# An antibody Fv against a DUF1579 protein

The starting design is an antibody Fv that sits across several strands and loops of its target, a DUF1579 domain-containing protein from Micrococcales. All structures and binding effects here are model predictions, and experiments might show otherwise.

Target sequence: MSVVDHLSPMRGQWHGTNRLRLMPTDDYQASTATAAIAVTAVRFVSIAYTWSDGDAPQDGLILVGGDADSASGVWQDSWHTGPTWMTFSGGIGQDDVLRLTGSYPAESGPDWGWHIHIRPQDATITMHNLVPGQEPYQVVELALESVG

Starting design: VH: QVQLQESGPGLVKPSETLSLTCTVSGGSISNALYYWGWIRQPPGKGLEWIGSIFYDGTTHYNPSLKSRVTISVDTSKNQFSLKMNSMTAADTAVYYCARGAPGFRLGLYSTYHLTVDYWGQGTLVTVSS VL: QSALTQPPSVSGAPGQRVAISCTGSSASSGSSSNLHWYQQLPRTAPKLLIYGNRRRPSGVPDRFSGSQSGTSASLVITGLQPEDEADYFCQSSDSDSRVTVFGTGTKVTVL

Structure prediction before any mutation:
């Protein structure tokens, strides 16, 4: 099964809520979100979404493709990644969750992990920070609802 | 609950070396999410960052103080320390130890944007003959 | 030396709104800004009040909020309470030099 086929229920225009926290002990801050999810270049799904940091508009793009056991993707977000992007690899579990695994440099010590989980049954995307020696924690939840 | 407590002398003679220790309780100094710092405040004045240390020994110092400051960490005691050489009357201040946490975005960009989310109670250090 | 400038003082009556500006050459606009705010009650250590321009740690009342416009940031206190009488400091960190800078400080007086 391809990633394109797996994510087909998510295609279209969406409204939703983005929830963001930075520290593991913080409450989430919510903002209104939108997403446009489409097939591009035949074998890829683009997830173009918006959110806001208070009144400051933000947007991002996840581009993902491949197969259930060999998925790959890139992610760029105006707030999280700045002028570059992150690259990811992963696959689709028996629970139908597409899990994308990436890493980024910390100032010192080993790289930190950043995982993106895409759940087509719930139309929900979560992002998780993995700091060595700590439990992983969720930073972002993008919950999408049918087109208004 | 993370708590930080400064210890050290309250009086230092001019030209001598200040030595302070911060004891961390309710959390581990070896947690890779956090940095550990020293900040001072002259009486009636603002805050001045002295420097910070990561548990692996990596340090960053205020450029104006760097030539006379050393920060060190002892993970086995859950402590970090400040030494400041050549003290003068201008160095009289309340000295705080502090925990620095990521205070901004996470992900590929901007991994070093630290906030001070816990402060010690502060210890007054007076430099006087 | 601080590159972040704040007004030396502001005042308001209980229930009023006050705003404290923080400006400087190291301030950035939009999503790249990373200003933090601290409250220092008399004879106590500072306490984190706002981080990442507008984020409140758990336990900070929602009458405290942060905003940013251009090269300037503001801490806003609505519904001013007598216990809000304190000094307030902004702070930034430079990711290239790893230098932390505090603002000059603002005394809030509750009339």
């Amino acid at each position: 099964m391809s990633v394109v086929d797996h994510l087909s229920p998510m295609r279209g225009q969406w409204h939703g809520t983005n929830r963001l926290r930075l520290m593991p002990t913080d409450d989430y801050q919510a903002s209104t979100a939108t997403a446009a999810i489409a097939v591009t270049a035949v074998r890829f799904v683009s997830i173009a979404y918006t959110w806001s940091d208070g009144d400051a508009p933000q947007d991002g793009l996840i581009l993902v493709g491949g197969d259930a056991d060999s998925a790959s993707g890139v992610w760029q977000d105006s707030w999280h990644t700045g002028p570059t992007w992150m690259t990811f690899s992963g696959g689709i579990g028996q629970d139908d969750v597409l899990r994308l695994t990436g890493s980024y440099p910390a100032e010192s010590g080993p790289d930190w992990g950043w995982h993106i989980h895409i759940r087509p049954q719930d139309a929900t995307i979560t992002m998780h920070n993995l700091v060595p020696g700590q439990e992983p924690y969720q930073v972002v939840e993008l919950a999408l609802e049918s087109v208004g | 609950q993370v708590q930080l407590q400064e210890s050290g002398p309250g009086l230092v003679k001019p030209s001598e070396t200040l030595s302070l220790t911060c004891t961390v309780s309710g959390g581990s100094i070896s947690n890779a999410l956090y940095y550990w710092g020293w900040i001072r405040q002259p009486p009636g004045k603002g805050l001045e960052w002295i420097g910070s240390i990561f548990y692996d020994g990596t340090t960053h110092y205020n450029p104006s103080l760097k030539s006379r400051v050393t920060i060190s960490v002892d993970t086995s005691k859950n402590q970090f320390s400040l030494k400041m050489n050549s003290m003068t009357a201008a160095d009289t201040a309340v000295y705080y130890c502090a925990r620095g946490a990521p205070g901004f975005r996470l992900g590929l960009y901007s991994t070093y944007h630290l906030t001070v989310d816990y402060w010690g109670q502060g210890t007054l250090v007076t430099v006087s003959s | 030396q601080s590159a972040l400038t704040q007004p030396p003082s502001v005042s308001g009556a209980p229930g009023q709104r006050v705003a404290i500006s923080c400006t400087g050459s190291s301030a950035s606009s939009g999503s790249s800004s990373n200003l933090h705010w601290y409250q220092q009650l008399p004879r106590t250590a500072p306490k984190l009040l706002i981080y990442g321009n507008r984020r409140r740690p758990s336990g900070v009342p929602d009458r405290f909020s942060g905003s940013q416009s251009g090269t300037s940031a503001s801490l806003v206190i609505t519904g001013l309470q007598p216990e809000d009488e304190a000094d307030y400091f902004c702070q930034s960190s430079d990711s290239d030099s790893r230098v932390t800078v505090f603002g000059t400080g603002t005394k809030v007086t509750v009339l």

Numbering runs sequentially along each chain. Binder residues carry the prefix VH or VL, and unprefixed residues belong to the target.

VH L33 rests against P24, W112, V131 and Q134, while CDR-H3 reaches W79 and W114. Several side chains surround E107, including VH H60, which hydrogen-bonds to it, and VL R98, which forms a salt bridge. VL Y51 lies against L22, M23 and D26, and VL R54 and VL R55 both pair with D53.

## Around E107 and Q134

The first candidate is VH Y35->L, at a CDR-H1 tyrosine that leans on E107. When it is introduced into the starting design, predicted binding improves. The leucine makes no lasting target contact, but VH F54 now meets E107 and VH D56 hydrogen-bonds to the G109 backbone, while VH L33 leaves Q134. The smaller side chain probably lets CDR-H2 settle against this target loop. This candidate becomes the baseline, the best design so far, on which the next substitutions are made.

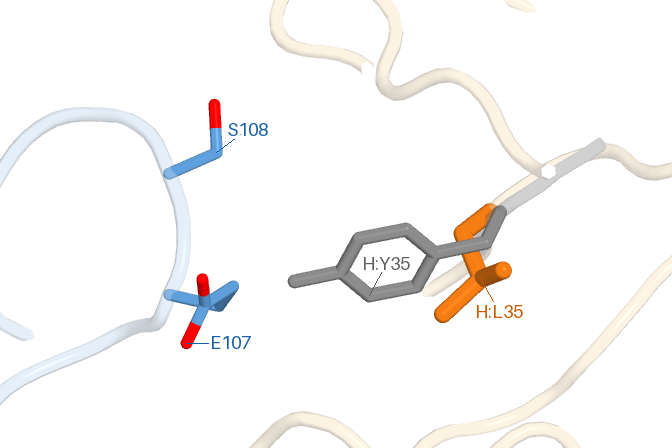
VH Y35->L near E107 and S108, with the old side chain gray, the new one orange and target residues blue. Dashes in these pictures mark polar contacts in a single prediction; the text goes by what most predictions agree on, which may be fewer bonds.

In this baseline, VH N31 hydrogen-bonds to Q134 and VH L108 touches T84. The VH N31->P/VH L108->W variant is predicted to leave the Fv less able to bind. Proline stays against Q134 without the hydrogen bond. Tryptophan bonds to the W79 backbone and lies along T81, G82 and P83, while VH Y109 loses P83. The missing amide may be the cost, though either substitution could be responsible. Neither is kept.

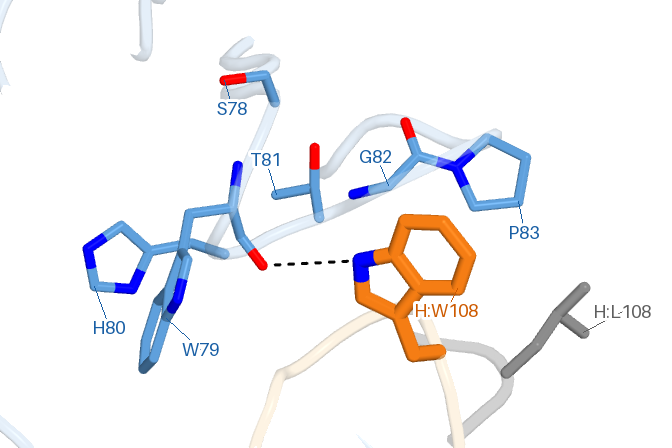
VH L108->W beside target residues S78 to P83, with the old binder laid onto the new pose.

VH S110 has no stable partner on the target, whereas VL R98 pairs with E107. If we introduce VH S110->H/VL R98->I, we expect looser binding. Histidine touches A106 and makes a backbone hydrogen bond with P105. Isoleucine still meets E107 but cannot balance its charge. The lost salt bridge plausibly outweighs the gains, and the baseline stands.

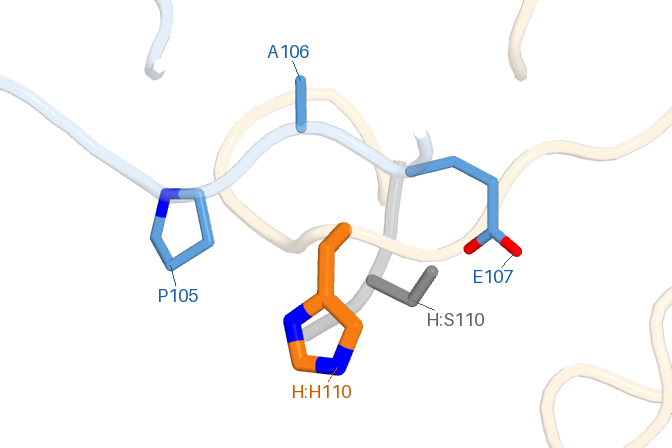
VH S110->H near P105, A106 and E107.

VL R98->K changes the same partner of E107 while preserving its charge. When it enters the baseline, predicted binding holds steady. Lysine keeps both the packing and the salt bridge, suggesting that either positive side chain serves here. Elsewhere, VH L106 loses its backbone hydrogen bond with H80. The baseline retains arginine.

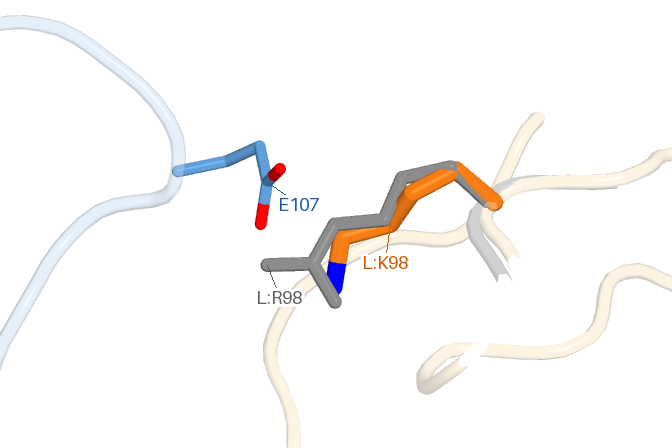
VL R98->K beside E107.

VH S110->K replaces the unengaged serine alone. This variant is expected to leave the Fv about as able to bind as before. Lysine also finds no lasting partner, which may explain why the added charge brings nothing. VH P102 loses W112, and VH L106 loses W75 and its bond with H80, apparently at little cost. The substitution is set aside.

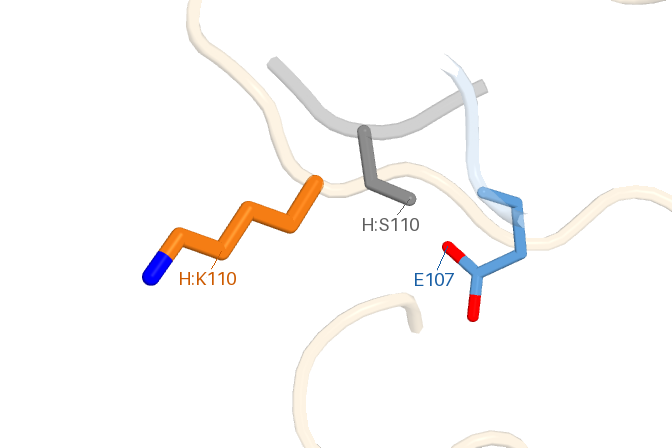
VH S110->K, shown with E107.

VL S58 hydrogen-bonds to D27, and VL R98 still pairs with E107. If we introduce VL S58->N/VL R98->K, the prediction is roughly steady binding. Asparagine only grazes D27, while lysine again preserves the salt bridge. CDR-H3 rearranges, with VH L108 taking over W75 and H80 from VH L106. The bond to D27 seems dispensable, but neither substitution is carried forward.

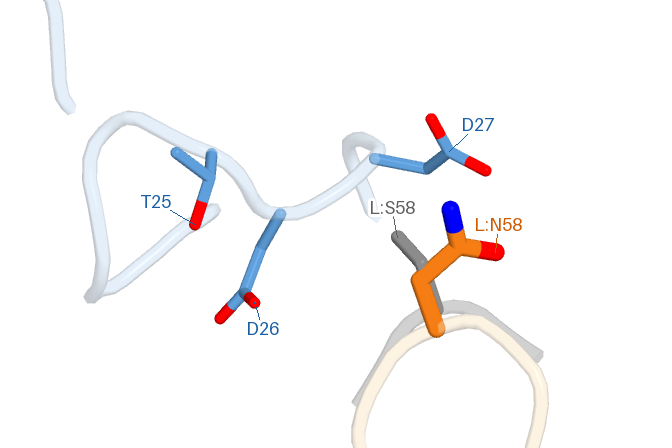
VL S58->N near T25, D26 and D27.

## CDR-H1 and the aromatic surface around W112

VH N31->F replaces only the asparagine that hydrogen-bonds to Q134. When it is introduced, modelled binding declines. The ring rests on Q134 but cannot supply that bond. VH Y109 also moves from P83 to Y104 and W112, and VH P102 loses W112. Together with the proline candidate, this suggests that Q134 prefers a hydrogen-bonding partner to nonpolar contact alone. Asparagine stays.

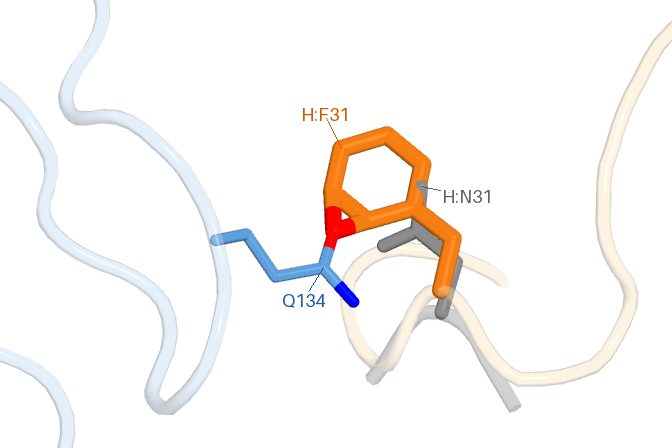
VH N31->F beside Q134.

VH L33 touches P24, W112 and V131. VH L106 lies among W75, M86, Y104 and W114, with its backbone bonded to H80. The VH L33->Y/VH L106->Q variant is predicted to leave the Fv better able to bind. Tyrosine keeps the leucine's contacts, adds Y137 and hydrogen-bonds to the L22 backbone. Glutamine has no stable contact, but the pose shifts, bringing VH L108 onto M86 and VH Y109 onto Y104 and W114.

The gain could come from the tyrosine's longer reach, from CDR-H3 resettling on the hydrophobic surface, or from both. The pair joins the baseline.

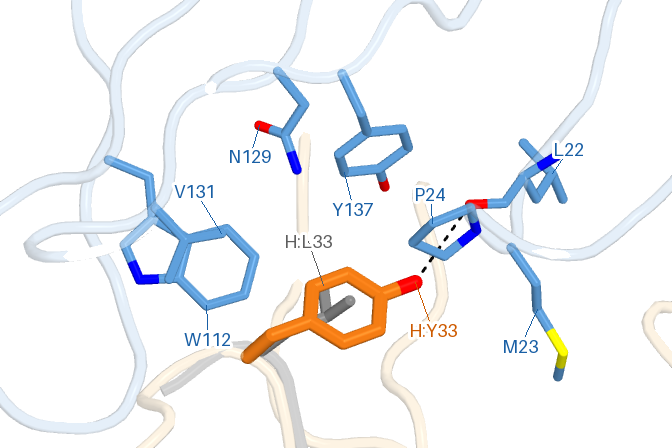
VH L33->Y among L22, P24, W112, V131 and Y137.

## The L22 and D53 patch, and CDR-H3

VL Y51, a framework residue, covers L22 and M23 and hydrogen-bonds to D26. VL R54 touches G54 and pairs with D53. If we introduce VL Y51->K/VL R54->D, we expect much looser binding. Lysine forms a salt bridge with D26 but gives up the ring's packing, and aspartate puts a negative charge beside D53. Lost hydrophobic contact and charge repulsion probably both contribute, though their shares cannot be separated. Both substitutions are dropped.

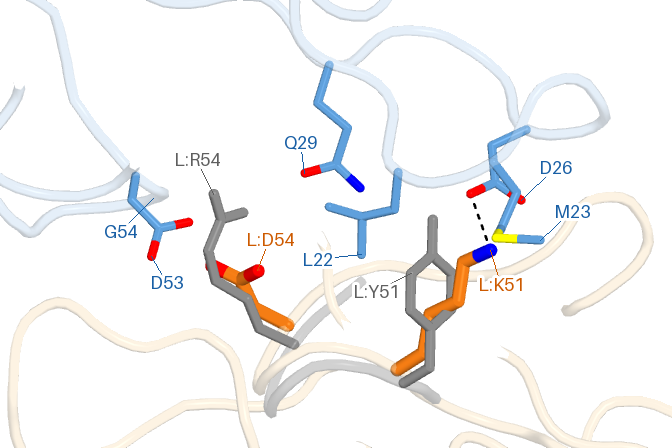
VL Y51->K/VL R54->D near L22, M23, D26, D53 and G54.

The next candidate, VH N31->D/VH Y109->G, alters the hydrogen-bond partner of Q134 and the ring lying on Y104 and W114. With the pair introduced, predicted binding declines. Aspartate only brushes Q134, glycine scarcely reaches P105, and VH T111 loses W112. Glycine has no side chain to cover the aromatic surface, a likely cost, although the lost bond to Q134 may matter too. The baseline is unchanged.

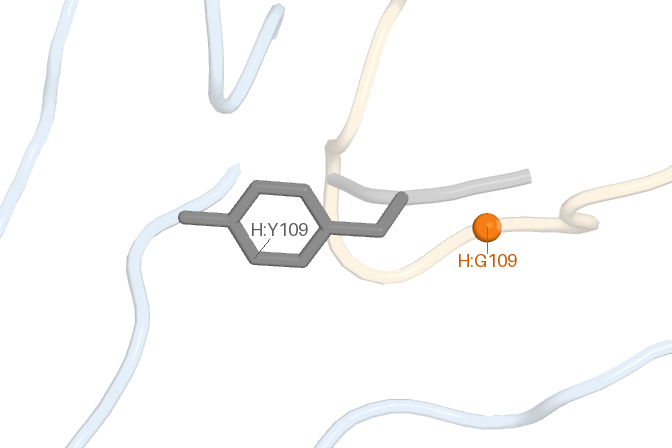
VH Y109->G, with the old binder laid onto the new pose and no target residues drawn.

VH A101 just reaches M23, while VL R55 touches L22 and pairs with D53. The VH A101->L/VL R55->W variant is expected to bind about as well as the baseline. Leucine settles against M23, and tryptophan trades the salt bridge for a seat on L20, L22 and Q29. VH L108 gains W75 and H80, but VH T111 loses W112 and its bond to the E107 backbone, and VH T115 loses M23. Gains and losses may cancel, and the pair is not adopted.

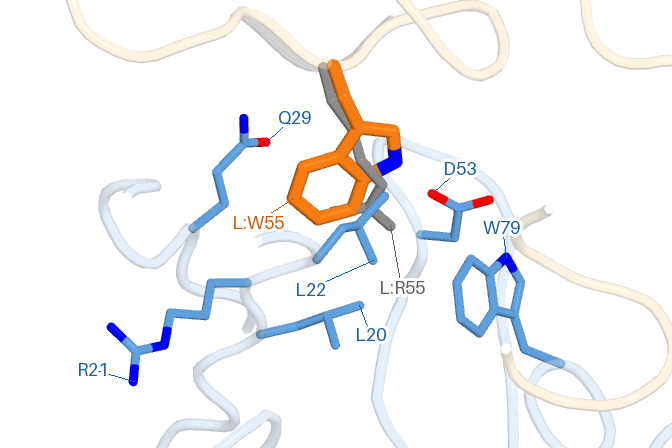
VL R55->W near L20, L22, Q29, D53 and W79.

VH Q106->N/VL R55->F shortens the unengaged glutamine and replaces the same arginine beside L22 and D53. If we introduce this pair, the prediction is tighter binding. Asparagine lightly brushes W79 and H80, phenylalanine nestles against L20, L22, Q29 and W79, and VH L108 again gains W75 and H80.

Unlike tryptophan in the previous candidate, phenylalanine reaches W79, and the contacts of VH T111 and VH T115 survive. A compact nonpolar ring may suit this largely hydrophobic patch, but neither substitution is tested alone. Both enter the baseline.

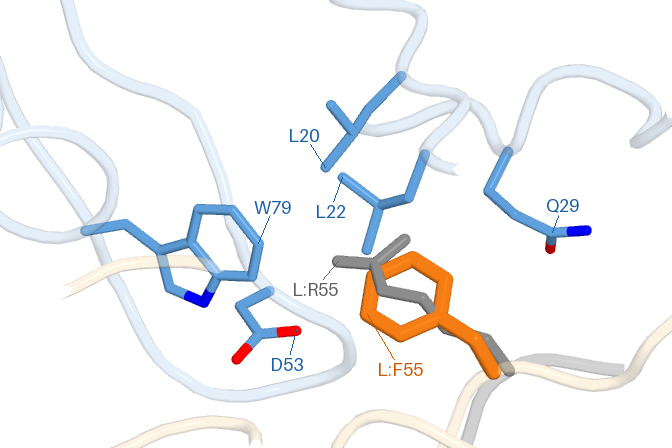
VL R55->F near L20, L22, Q29, D53 and W79.

## Around Y137 and Y104

VH Y33->R replaces the ring that now rests on P24, W112, V131 and Y137. When it is introduced, computed binding declines. Arginine touches the same residues and even adds a hydrogen bond to Y137, so the contacts do not explain the result. Placing a flexible, charged side chain on a mostly nonpolar surface may carry a penalty. Tyrosine is retained.

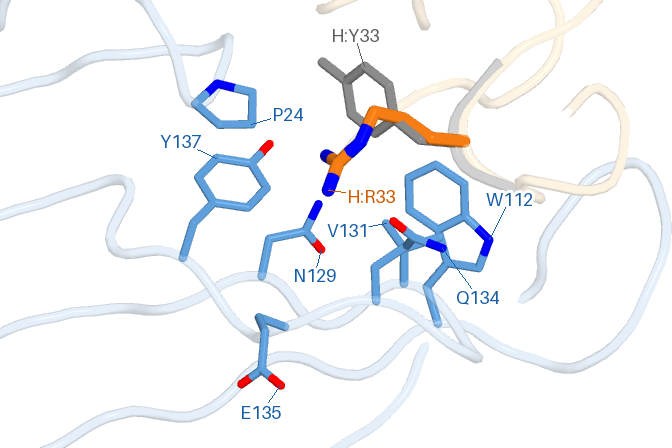
VH Y33->R among P24, W112, V131 and Y137.

By now VH Y109 sits among Y104, W112, W114, N129 and V139, hydrogen-bonding to Y137 and the L22 backbone. VL F55 touches L20, L22, Q29 and W79. The VH Y109->I/VL F55->Y variant is predicted to leave the Fv less able to bind. Isoleucine keeps only Y104 of the former partners and makes packing and backbone contact with H80, while VH L108 loses W75, H80 and M86. VL Y55 bonds to D53 but leaves W79. Disrupted CDR-H3 packing seems the likelier cause, though the VL substitution may contribute. Neither is kept.

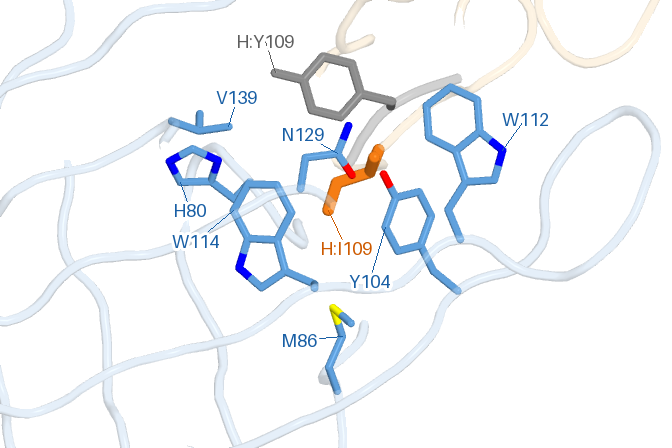
VH Y109->I near H80, Y104, W112, W114, N129 and V139.

## The interface as a whole

The best design overall carries VH L33->Y/VH Y35->L/VH L106->N/VL R55->F. It is predicted to bind far better than the starting design, with moderate confidence in the modelled interface.

Final design: VH: QVQLQESGPGLVKPSETLSLTCTVSGGSISNAYYLWGWIRQPPGKGLEWIGSIFYDGTTHYNPSLKSRVTISVDTSKNQFSLKMNSMTAADTAVYYCARGAPGFRNGLYSTYHLTVDYWGQGTLVTVSS VL: QSALTQPPSVSGAPGQRVAISCTGSSASSGSSSNLHWYQQLPRTAPKLLIYGNRFRPSGVPDRFSGSQSGTSASLVITGLQPEDEADYFCQSSDSDSRVTVFGTGTKVTVL

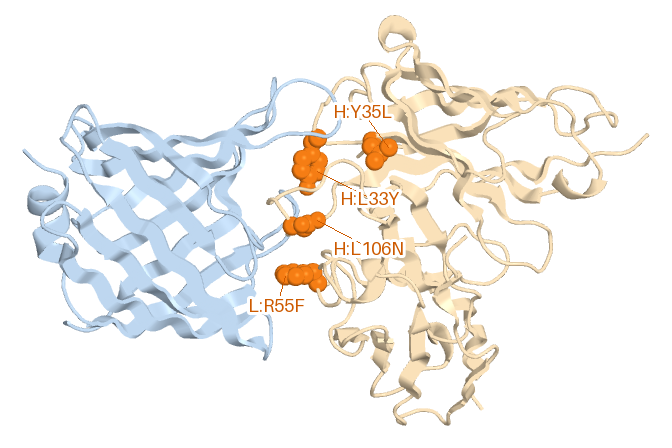
The final complex, with the target pale blue, the binder pale orange and side chains that differ from the start as orange spheres.

The predictions favor aromatic and nonpolar side chains over the target's hydrophobic surfaces: VH Y33 at P24 and W112, VH Y109 among Y104, W112 and W114, VH L108 at W75 and M86, VL Y51 on L22 and M23, and VL F55 between L20 and W79. Much of this evidence comes from paired substitutions, so individual contributions remain uncertain.

They also favor matched polar partners, namely asparagine at VH 31 for Q134, arginine at VL 54 for D53, and arginine or lysine at VL 98 for E107. Leucine at VH 35, and perhaps a small polar residue at VH 106, appear to help by leaving room for neighbors to pack.

The predictions argue against an acidic residue facing D53, arginine at VH 33, and substitutions that give up the hydrogen bond to Q134, the salt bridge with E107, or the rings at VH 109 and VL 51.